Client: The target is Si:ch211-66k16.27 from Cypriniformes: MSSSPGARYTQFVDGNYAALIQRVTSVMALADELKNRGMIHDEKYSGIVAEQTNQGKMRKLFEVLNSGDDQVKNAFYYALRNHEPALFRNLGKRIYSWC

The starting antibody Fv, numbered sequentially along each chain, is: VH: EVQLEESGGGLVTPGGSLRLSCAASGYTIREYDSSWVRQTPEKRLEWVAFIYADNSRTSYPDTVKGRFTISRDDAKNTLYLQMSSLQSEDTAMYYCTRNDPFGMDYWGRGTTLTVSS VL: QAVVTQESALTTSPGETVTLTCRSSTGAITDKYFVNWVQEKPDHLFTGLIGAIDSRFAGVPVRFSGSLIGGKAALTITGAQTEDEAIYFCALEHRPRFVFGGGTKLTVL

This is the structural model for those sequences.
Amino acid sequence: MSSSPGARYTQFVDGNYAALIQRVTSVMALADELKNRGMIHDEKYSGIVAEQTNQGKMRKLFEVLNSGDDQVKNAFYYALRNHEPALFRNLGKRIYSWC
Amino acid sequence: EVQLEESGGGLVTPGGSLRLSCAASGYTIREYDSSWVRQTPEKRLEWVAFIYADNSRTSYPDTVKGRFTISRDDAKNTLYLQMSSLQSEDTAMYYCTRNDPFGMDYWGRGTTLTVSS
Amino acid sequence: QAVVTQESALTTSPGETVTLTCRSSTGAITDKYFVNWVQEKPDHLFTGLIGAIDSRFAGVPVRFSGSLIGGKAALTITGAQTEDEAIYFCALEHRPRFVFGGGTKLTVL
């Protein structure tokens, strides 16, 4: 198990795919942070906006996370920490306790 | 073993400049967020600079914004704090900290800055 | 412009349970803050104890625990030891910003 920050945010995002889809409610706040960092093109952002459910929005956001480099998953990691701190702590304890 | 060692403190006259260094060992500095925190002579702790692990963003409180710059040299595994326009209120012990996802886990032993005429 | 307030001093005895508190002038401390607890021992030795309200950092004894109680952050030392005599700071973290309390001097007699 790698201990570097790159491995941690990759493990966090990939290991919590279903939980993130199901439980994230502030999807547009997360998408806005990534857009402000230049990590979401306008077309992809509009696609997220157009989805009618948080689950649909989060699935679209995952397309961005999976198509980008490790820096996109890192940005998502920090955005989640900021906008969904209780969820972040809950999911982070699972990842860190397994290491 | 994780260690942080600050250096570069000293005596500076008001308006002067100084660069602090923080040598990290036992971990790769670019893999963690880092910050500088100072303890004033009154024993108050104040955050003064933050740099995200990906080196894309830095942040400062209003009290030092425009005067202090945090930076990192990944090849040397070293954090820096460039300070300019120093005032007497900047007199403090300066610490670098490693910031893991949950908070400040490791601190250095500090280096003293004194700003005096 | 939050002011974070801690007890200035507390005294306890070995084996006792003691709770240090951390209050914000702007209202109740909620879980949006990743509250940190930091220990300062003589010759400027700072050690991170707790992050994210209740998560002990590596090597921190289990007698240290963190919580949110009644709108305040709390550090509880269950079974205090003489080496726990130190100054304890809380910090309200909303990364990248930190606001530190004034510190509590804990004496263990």
């Amino acid at each position: 198990m790698s201990s570097s920050p790159g491995a941690r945010y990759t493990q966090f995002v990939d290991g919590n795919y279903a939980a993130l889809i199901q439980r994230v409610t502030s999807v547009m706040a997360l998408a806005d942070e990534l857009k402000n960092r230049g990590m979401i093109h306008d077309e992809k952002y509009s696609g997220i906006v157009a989805e009618q459910t948080n689950q649909g929005k989060m699935r679209k956001l995952f397309e961005v996370l999976n198509s980008g480099d490790d820096q996109v998953k890192n940005a998502f990691y920090y955005a989640l920490r900021n906008h969904e701190p209780a969820l972040f702590r809950n999911l982070g304890k699972r990842i860190y306790s397994w290491c | 073993e994780v260690q942080l060692e600050e250096s570069g403190g000293g005596l500076v006259t008001p308006g002067g400049s100084l660069r602090l260094s923080c040598a990290a060992s036992g971990y790769t500095i670019r893999e963690y967020d880092s910050s500088w925190v100072r303890q004033t002579p009154e024993k108050r702790l104040e955050w003064v600079a933050f740099i995200y692990a990906d080196n894309s963003r830095t942040s400062y409180p209003d009290t030092v914004k425009g005067r202090f710059t945090i930076s990192r040299d990944d090849a040397k595994n070293t954090l820096y704090l460039q300070m300019s326009s120093l005032q007497s209120e900047d007199t403090a012990m300066y610490y670098c900290t490693r910031n893991d996802p949950f908070g400040m886990d490791y601190w250095g032993r500090g280096t003293t800055l004194t700003v005096s005429s | 412009q939050a002011v974070v307030t801690q007890e200035s001093a507390l005294t306890t005895s070995p084996g006792e349970t003691v709770t240090l508190t951390c209050r914000s002038s702007t209202g109740a401390i909620t879980d949006k803050y990743f509250v940190n607890w930091v220990q300062e021992k003589p010759d400027h030795l700072f050690t991170g104890l707790i992050g994210a309200i209740d998560s002990r950092f590596a090597g921190v004894p289990v007698r240290f625990s963190g919580s949110l109680i009644g709108g305040k952050a709390a550090l509880t030392i269950t079974g205090a030891q003489t080496e726990d005599e130190a100054i304890y700071f809380c910090a309200l973290e909303h990364r990248p910003r930190f606001v530190f309390g004034g510190g509590t001097k804990l004496t263990v007699l």

Consultant: All structures and binding outcomes here are computed predictions, not measurements.

Client: The first candidate swaps H:Pro101 to Gln. This CDR-H3 proline rests against target Tyr77, Phe88 and Tyr96, and its backbone hydrogen-bonds to Arg81. Is that likely to harm binding?

Consultant: No, a large benefit is predicted, making this the current lead. Glutamine keeps the Arg81 and Phe88 contacts and adds hydrogen bonds to target Arg8 and the Gly92 backbone. Its longer, polar side chain probably reaches partners that proline cannot.

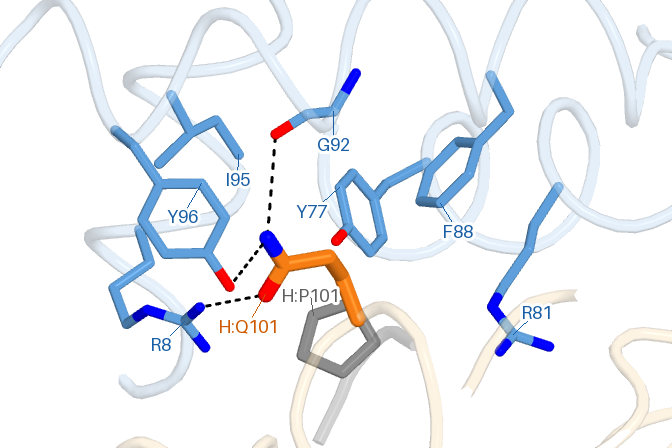
H:Pro101 to Gln near target Arg8, Arg81, Phe88 and Gly92, with the old side chain gray, the new one orange and target residues blue. Throughout, dashed lines are the polar contacts of just the one model drawn; a bond that most other predictions lack is treated as absent in the text.

Client: L:Phe34, in CDR-L1, lies against target Arg81, Pro85, Phe88 and Arg89. How would L:Phe34 to Asp affect complex formation?

Consultant: It is predicted to be disfavoured. Aspartate forms salt bridges with both arginines, but the ring's packing disappears, as does the bond from H:Gln101 to target Arg8. Charge pairing apparently cannot replace that broad nonpolar contact.

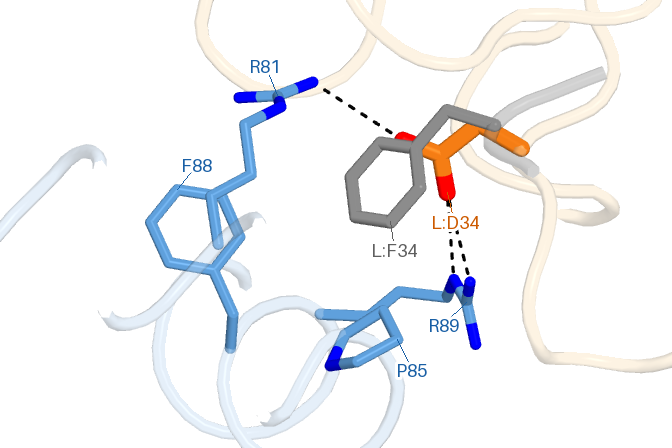
L:Phe34 to Asp, with target Arg81, Pro85, Phe88 and Arg89.

Client: H:Tyr32, in CDR-H1, leans on target Arg8. Would H:Tyr32 to Trp be a gain or a loss?

Consultant: Neither, by prediction, so tyrosine stays. Tryptophan meets the same arginine, suggesting either aromatic face serves.

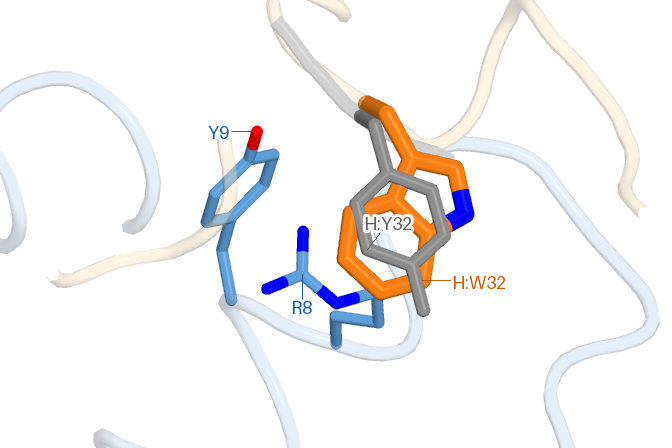
H:Tyr32 to Trp, with target Arg8 and Tyr9.

Client: Is L:Phe34 to Asn, replacing the ring against target Arg81, Pro85, Phe88 and Arg89, likely to be harmful?

Consultant: Yes, the predicted loss is large. Asparagine hydrogen-bonds to Arg89 but gives up the packing, and H:Gln101 again loses target Arg8. It also lacks aspartate's salt bridges, which may be why it fares worse.

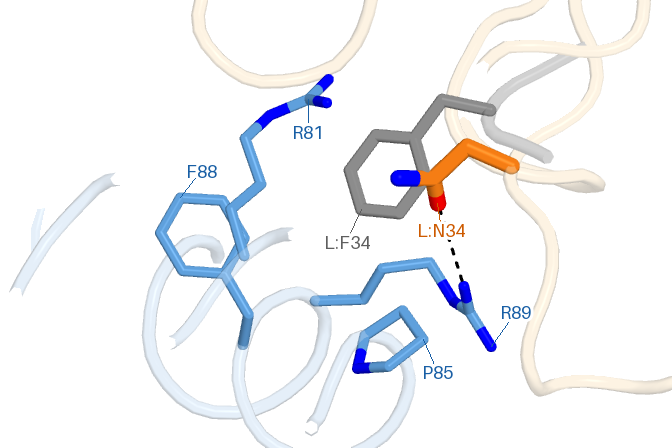
L:Phe34 to Asn, with target Arg81, Pro85, Phe88 and Arg89.

Client: H:Asp33 hydrogen-bonds to target Tyr9 and Tyr78, and both it and H:Tyr52 pack against Tyr78. What do you predict for H:Asp33 to Glu with H:Tyr52 to Val?

Consultant: Complex formation is predicted to suffer. Both new residues still touch Tyr78, but the Tyr9 bond goes, along with H:Gln101's backbone bond to target Arg81. A longer acid or a smaller neighbour could disturb the fit; the pair doesn't reveal which.

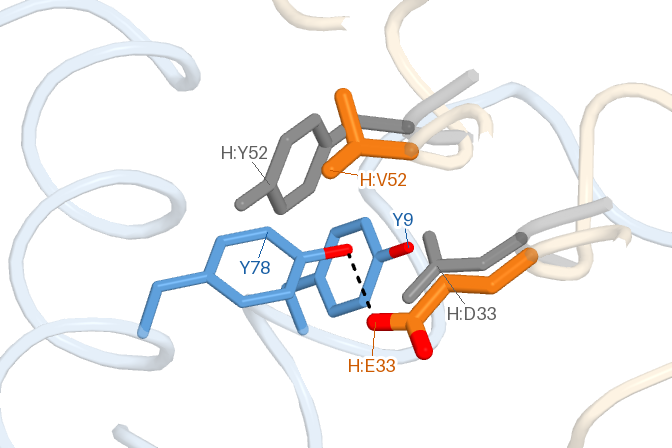
H:Asp33 to Glu and H:Tyr52 to Val, with target Tyr9 and Tyr78.

Client: H:Ser56, in CDR-H2, only grazes target Arg37 and Gln71. Is H:Ser56 to Leu a gain or a loss?

Consultant: Neither is expected, and serine stays. Leucine finds no lasting contact, so its added nonpolar surface probably goes unused.

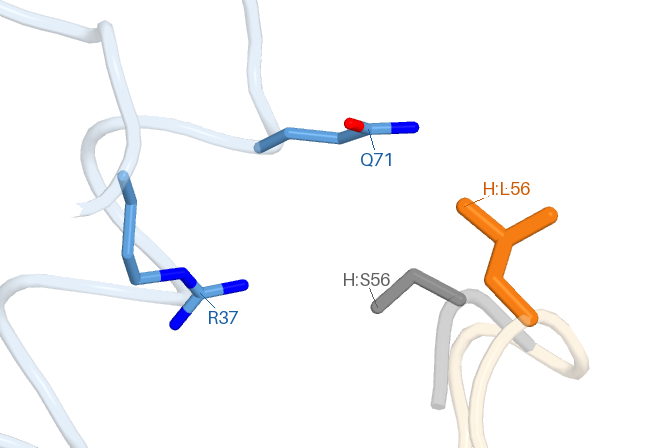
H:Ser56 to Leu, with target Arg37 and Gln71.

Client: In the current lead, L:Asp31 just brushes target Pro85, Ala86 and Arg89. Is L:Asp31 to Phe likely to hurt?

Consultant: Yes, predicted binding falls sharply, although the ring packs against Arg89. The contacts don't explain this; losing a negative charge near that arginine may matter.

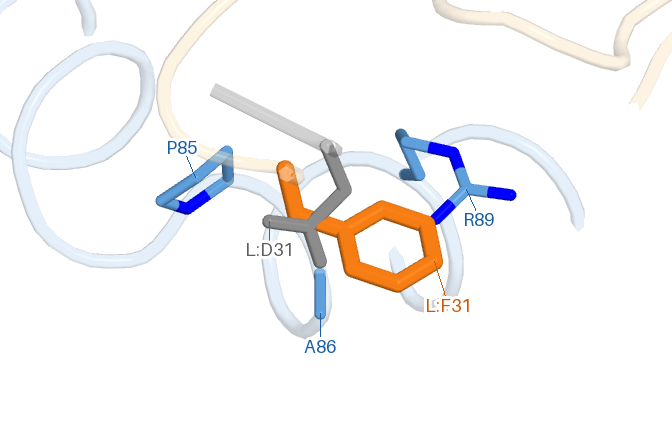
L:Asp31 to Phe, with target Pro85, Ala86 and Arg89.

Client: H:Asp54 hydrogen-bonds to target Asn74, and L:Glu93 forms a salt bridge with target Arg81. Predict the outcome of H:Asp54 to Ile plus L:Glu93 to Leu.

Consultant: Complex formation is predicted to be strongly disfavoured, and the modelled arrangement is too uncertain to read contacts from. Neither hydrophobic replacement could keep those polar interactions, but their effects can't be separated.

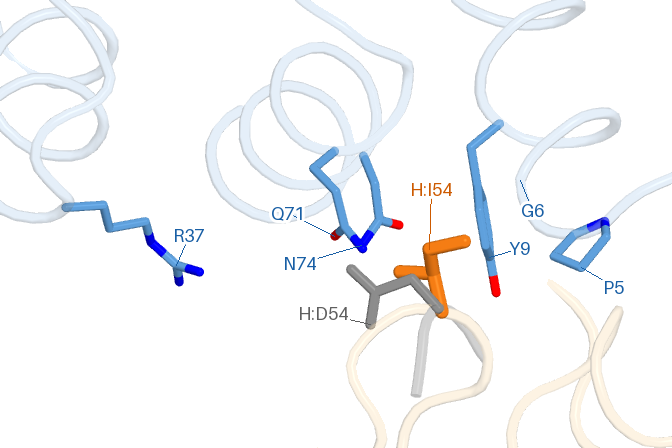
H:Asp54 to Ile, with target Tyr9, Arg37, Gln71 and Asn74.

Client: L:Ser55, in CDR-L2, has only glancing contact with target Lys93. Would L:Ser55 to Gly gain or lose?

Consultant: Neither, in the prediction, so the lead stands. Glycine is just as marginal to Lys93, suggesting the hydroxyl contributes little.

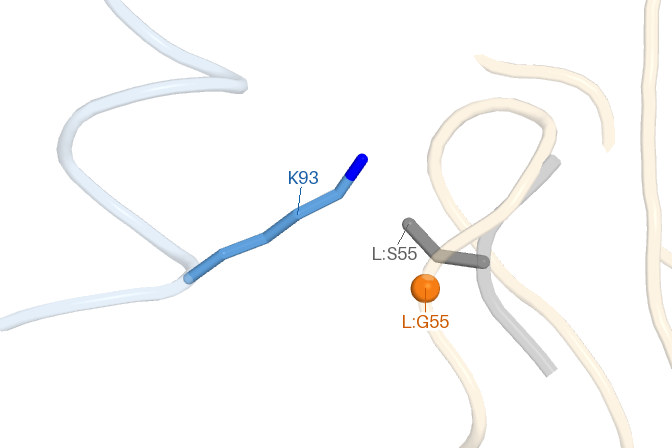
L:Ser55 to Gly, with target Lys93.

Client: In CDR-L3, L:Glu93 pairs with target Arg81, while L:Pro96 has no steady partner. Is L:Glu93 to Asp with L:Pro96 to Phe likely to be harmful?

Consultant: No, likely beneficial, and both swaps enter the current lead. Aspartate keeps the salt bridge, while phenylalanine packs against target Tyr78 and Arg81. Nearby, L:Arg95 gains a hydrogen bond to the target's Asn82 backbone, though heavy-chain contacts with target Tyr9 and Asn74 lapse. The added aromatic surface is a plausible cause, but neither swap is assessed alone.

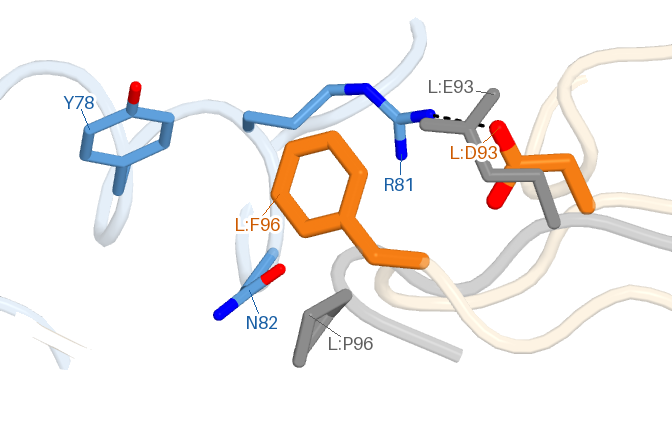
L:Glu93 to Asp and L:Pro96 to Phe, with target Tyr78, Arg81 and Asn82.

Client: H:Ser56 now skims only target Arg37. How would H:Ser56 to Tyr affect the complex?

Consultant: Its formation is predicted to be disfavoured. Tyrosine finds no stable partner, H:Ala53 loses its backbone bond to target Tyr78, and H:Arg57 loses a salt bridge with target Glu33. Since leucine is tolerated in the earlier lead, the bulkier ring may be shifting the loop.

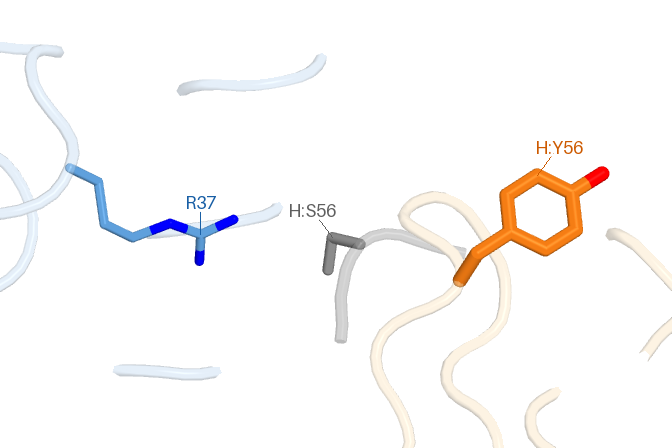
H:Ser56 to Tyr, with target Arg37.

Client: L:Asp31 now sits against target Ala86, and L:Ser55 still hardly reaches target Lys93. Is L:Asp31 to Asn with L:Ser55 to Gly a gain or a loss?

Consultant: A predicted loss. Asparagine keeps the Ala86 contact, and glycine makes no steady one. The glycine swap alone looks neutral in the earlier lead, so suspicion falls on the lost charge near target Arg89, consistent with the phenylalanine result at L:31.

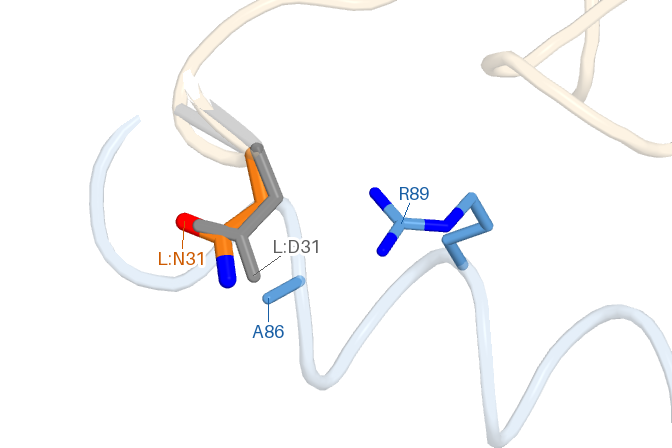
L:Asp31 to Asn, with target Ala86 and Arg89.

Client: H:Asp33 hydrogen-bonds to target Tyr78, while H:Asp54 now only skirts target Tyr9, Asn74 and Tyr78. Is H:Asp33 to Leu with H:Asp54 to Gly likely to do harm?

Consultant: No, likely neutral, so neither is adopted here. Leucine packs against Tyr78 without the hydrogen bond. Glycine's backbone bonds to target Gln71, and H:Ala53 and H:Asn55 bond to Asn74. Gains and losses may cancel.

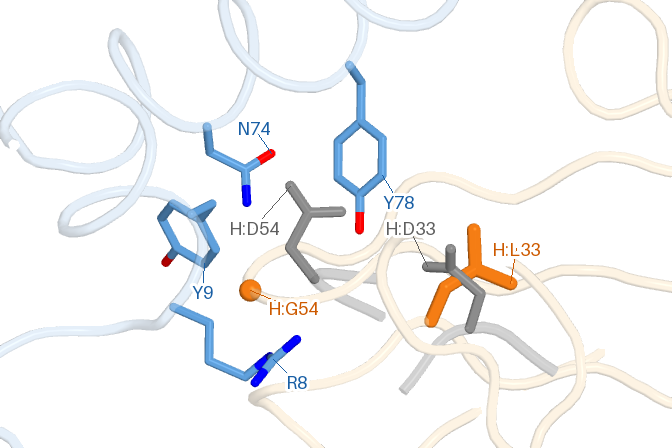
H:Asp33 to Leu and H:Asp54 to Gly, with target Tyr9, Asn74 and Tyr78.

Client: H:Arg57 forms a salt bridge with target Glu33 but sits near the like-charged Arg37. What is the prediction for H:Arg57 to Ser?

Consultant: Complex formation should be about unchanged, so arginine stays. Serine holds no steady contact, and shedding an attraction and a repulsion together plausibly balances out.

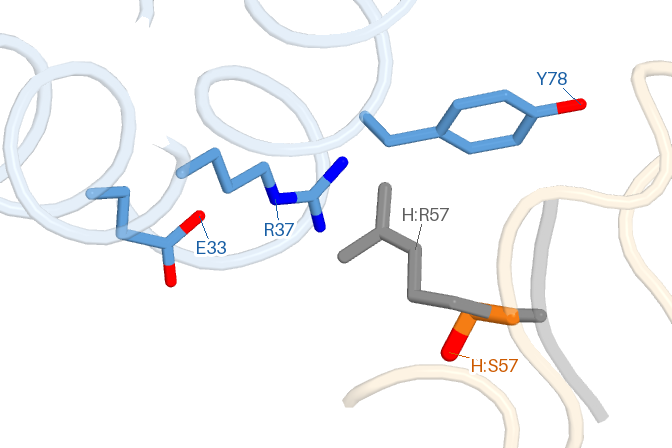
H:Arg57 to Ser, with target Glu33 and Arg37.

Client: H:Tyr52 rests on target Tyr78. Would H:Tyr52 to Ile be a gain or a loss?

Consultant: A loss is predicted. Isoleucine still touches Tyr78, but H:Ala53's backbone bond to it disappears. A flat ring seems to seat this loop better than a branched side chain, which also fits the earlier pair containing valine.

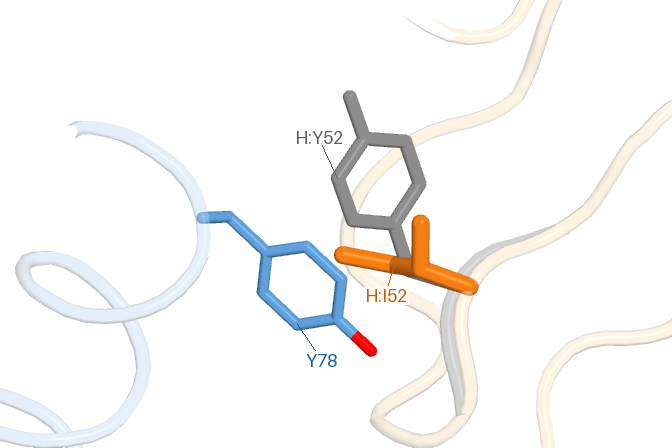
H:Tyr52 to Ile, with target Tyr78.

Client: Is H:Asp54 to Gly alone likely to be harmful, given the aspartate's faint contact with target Tyr9, Asn74 and Tyr78?

Consultant: No, a benefit is predicted, and this becomes the current lead. Glycine's backbone again bonds to target Gln71, with H:Ala53 and H:Asn55 bonding to Asn74, although H:Arg57 lets go of target Glu33. Removing the side chain probably lets the loop settle against the helix. It also implies that leucine at H:33 cancels this benefit in the paired candidate.

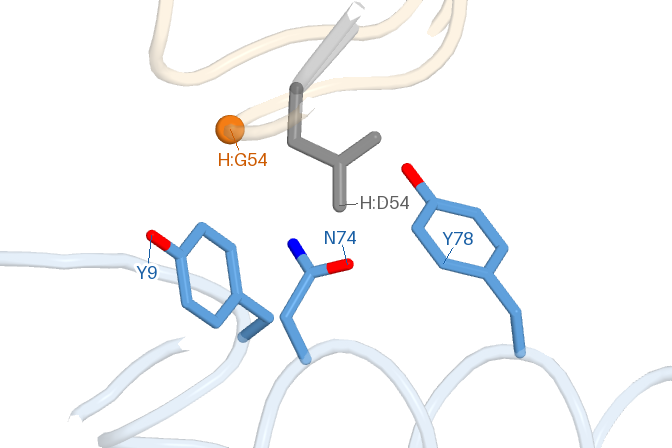
H:Asp54 to Gly, with target Tyr9, Asn74 and Tyr78.

Client: H:Arg57 now lies against target Arg37, and L:Phe34 still covers target Arg81, Pro85, Phe88 and Arg89. Predict the outcome of H:Arg57 to His with L:Phe34 to Leu.

Consultant: Complex formation is predicted to be strongly disfavoured. Histidine hydrogen-bonds to Arg37. Leucine retains most of the ring's partners but misses Pro85, and H:Phe102 loses contact with Arg89. Given the other results at both positions, losing the ring is the likelier cause, though this pair can't prove it.

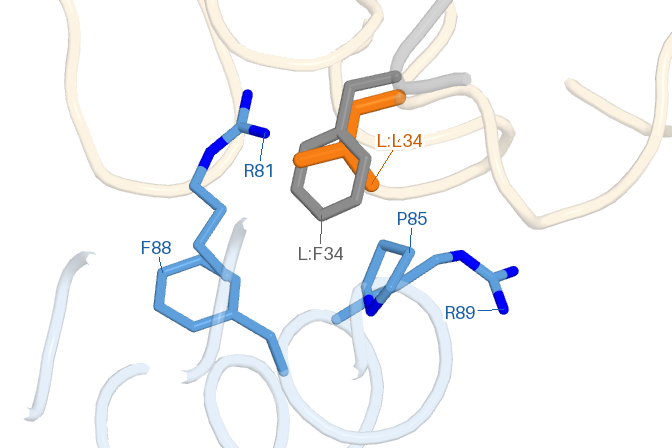
L:Phe34 to Leu, with target Arg81, Pro85, Phe88 and Arg89.

Client: Which design comes out best overall?

Consultant: The one combining H:Pro101 to Gln, H:Asp54 to Gly, L:Glu93 to Asp and L:Pro96 to Phe. Its predicted binding is far better than the start's, with a confidently modelled interface.

Its sequence is: VH: EVQLEESGGGLVTPGGSLRLSCAASGYTIREYDSSWVRQTPEKRLEWVAFIYAGNSRTSYPDTVKGRFTISRDDAKNTLYLQMSSLQSEDTAMYYCTRNDQFGMDYWGRGTTLTVSS VL: QAVVTQESALTTSPGETVTLTCRSSTGAITDKYFVNWVQEKPDHLFTGLIGAIDSRFAGVPVRFSGSLIGGKAALTITGAQTEDEAIYFCALDHRFRFVFGGGTKLTVL

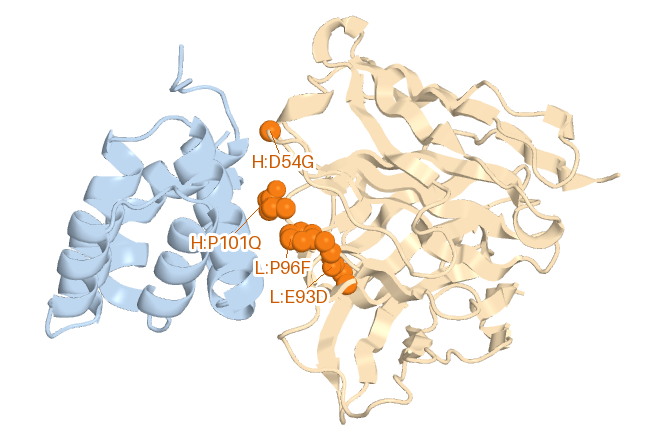
The whole final complex, with the target pale blue, the binder pale orange and side chains that differ from the start as orange spheres.

Client: What does this target want from a binder?

Consultant: The predictions favour aromatic rings against its helices: L:Phe34 over target Arg81, Pro85, Phe88 and Arg89, H:Tyr52 on Tyr78, and probably L:Phe96 on Tyr78 and Arg81. H:Phe102, never varied, packs on target Arg89, Gly92 and Lys93. Either tyrosine or tryptophan suits H:32 beside target Arg8.

Around those rings, they favour glutamine at H:101 reaching target Arg8, aspartate at H:33 bonding to Tyr78, and glycine at H:54 so the loop can meet Gln71 and Asn74. Acids complement the target's basic patch, with L:Asp93 on Arg81, the unvaried L:Asp54 on Arg89 and Lys93, and L:Asp31 nearby.

They argue against giving up the rings at L:34 or H:52, even for new salt bridges at L:34, and against removing the charge at L:31, placing tyrosine at H:56, or making H:54 and L:93 hydrophobic together. Trimming L:Ser55 or H:Arg57 alone is predicted to change little.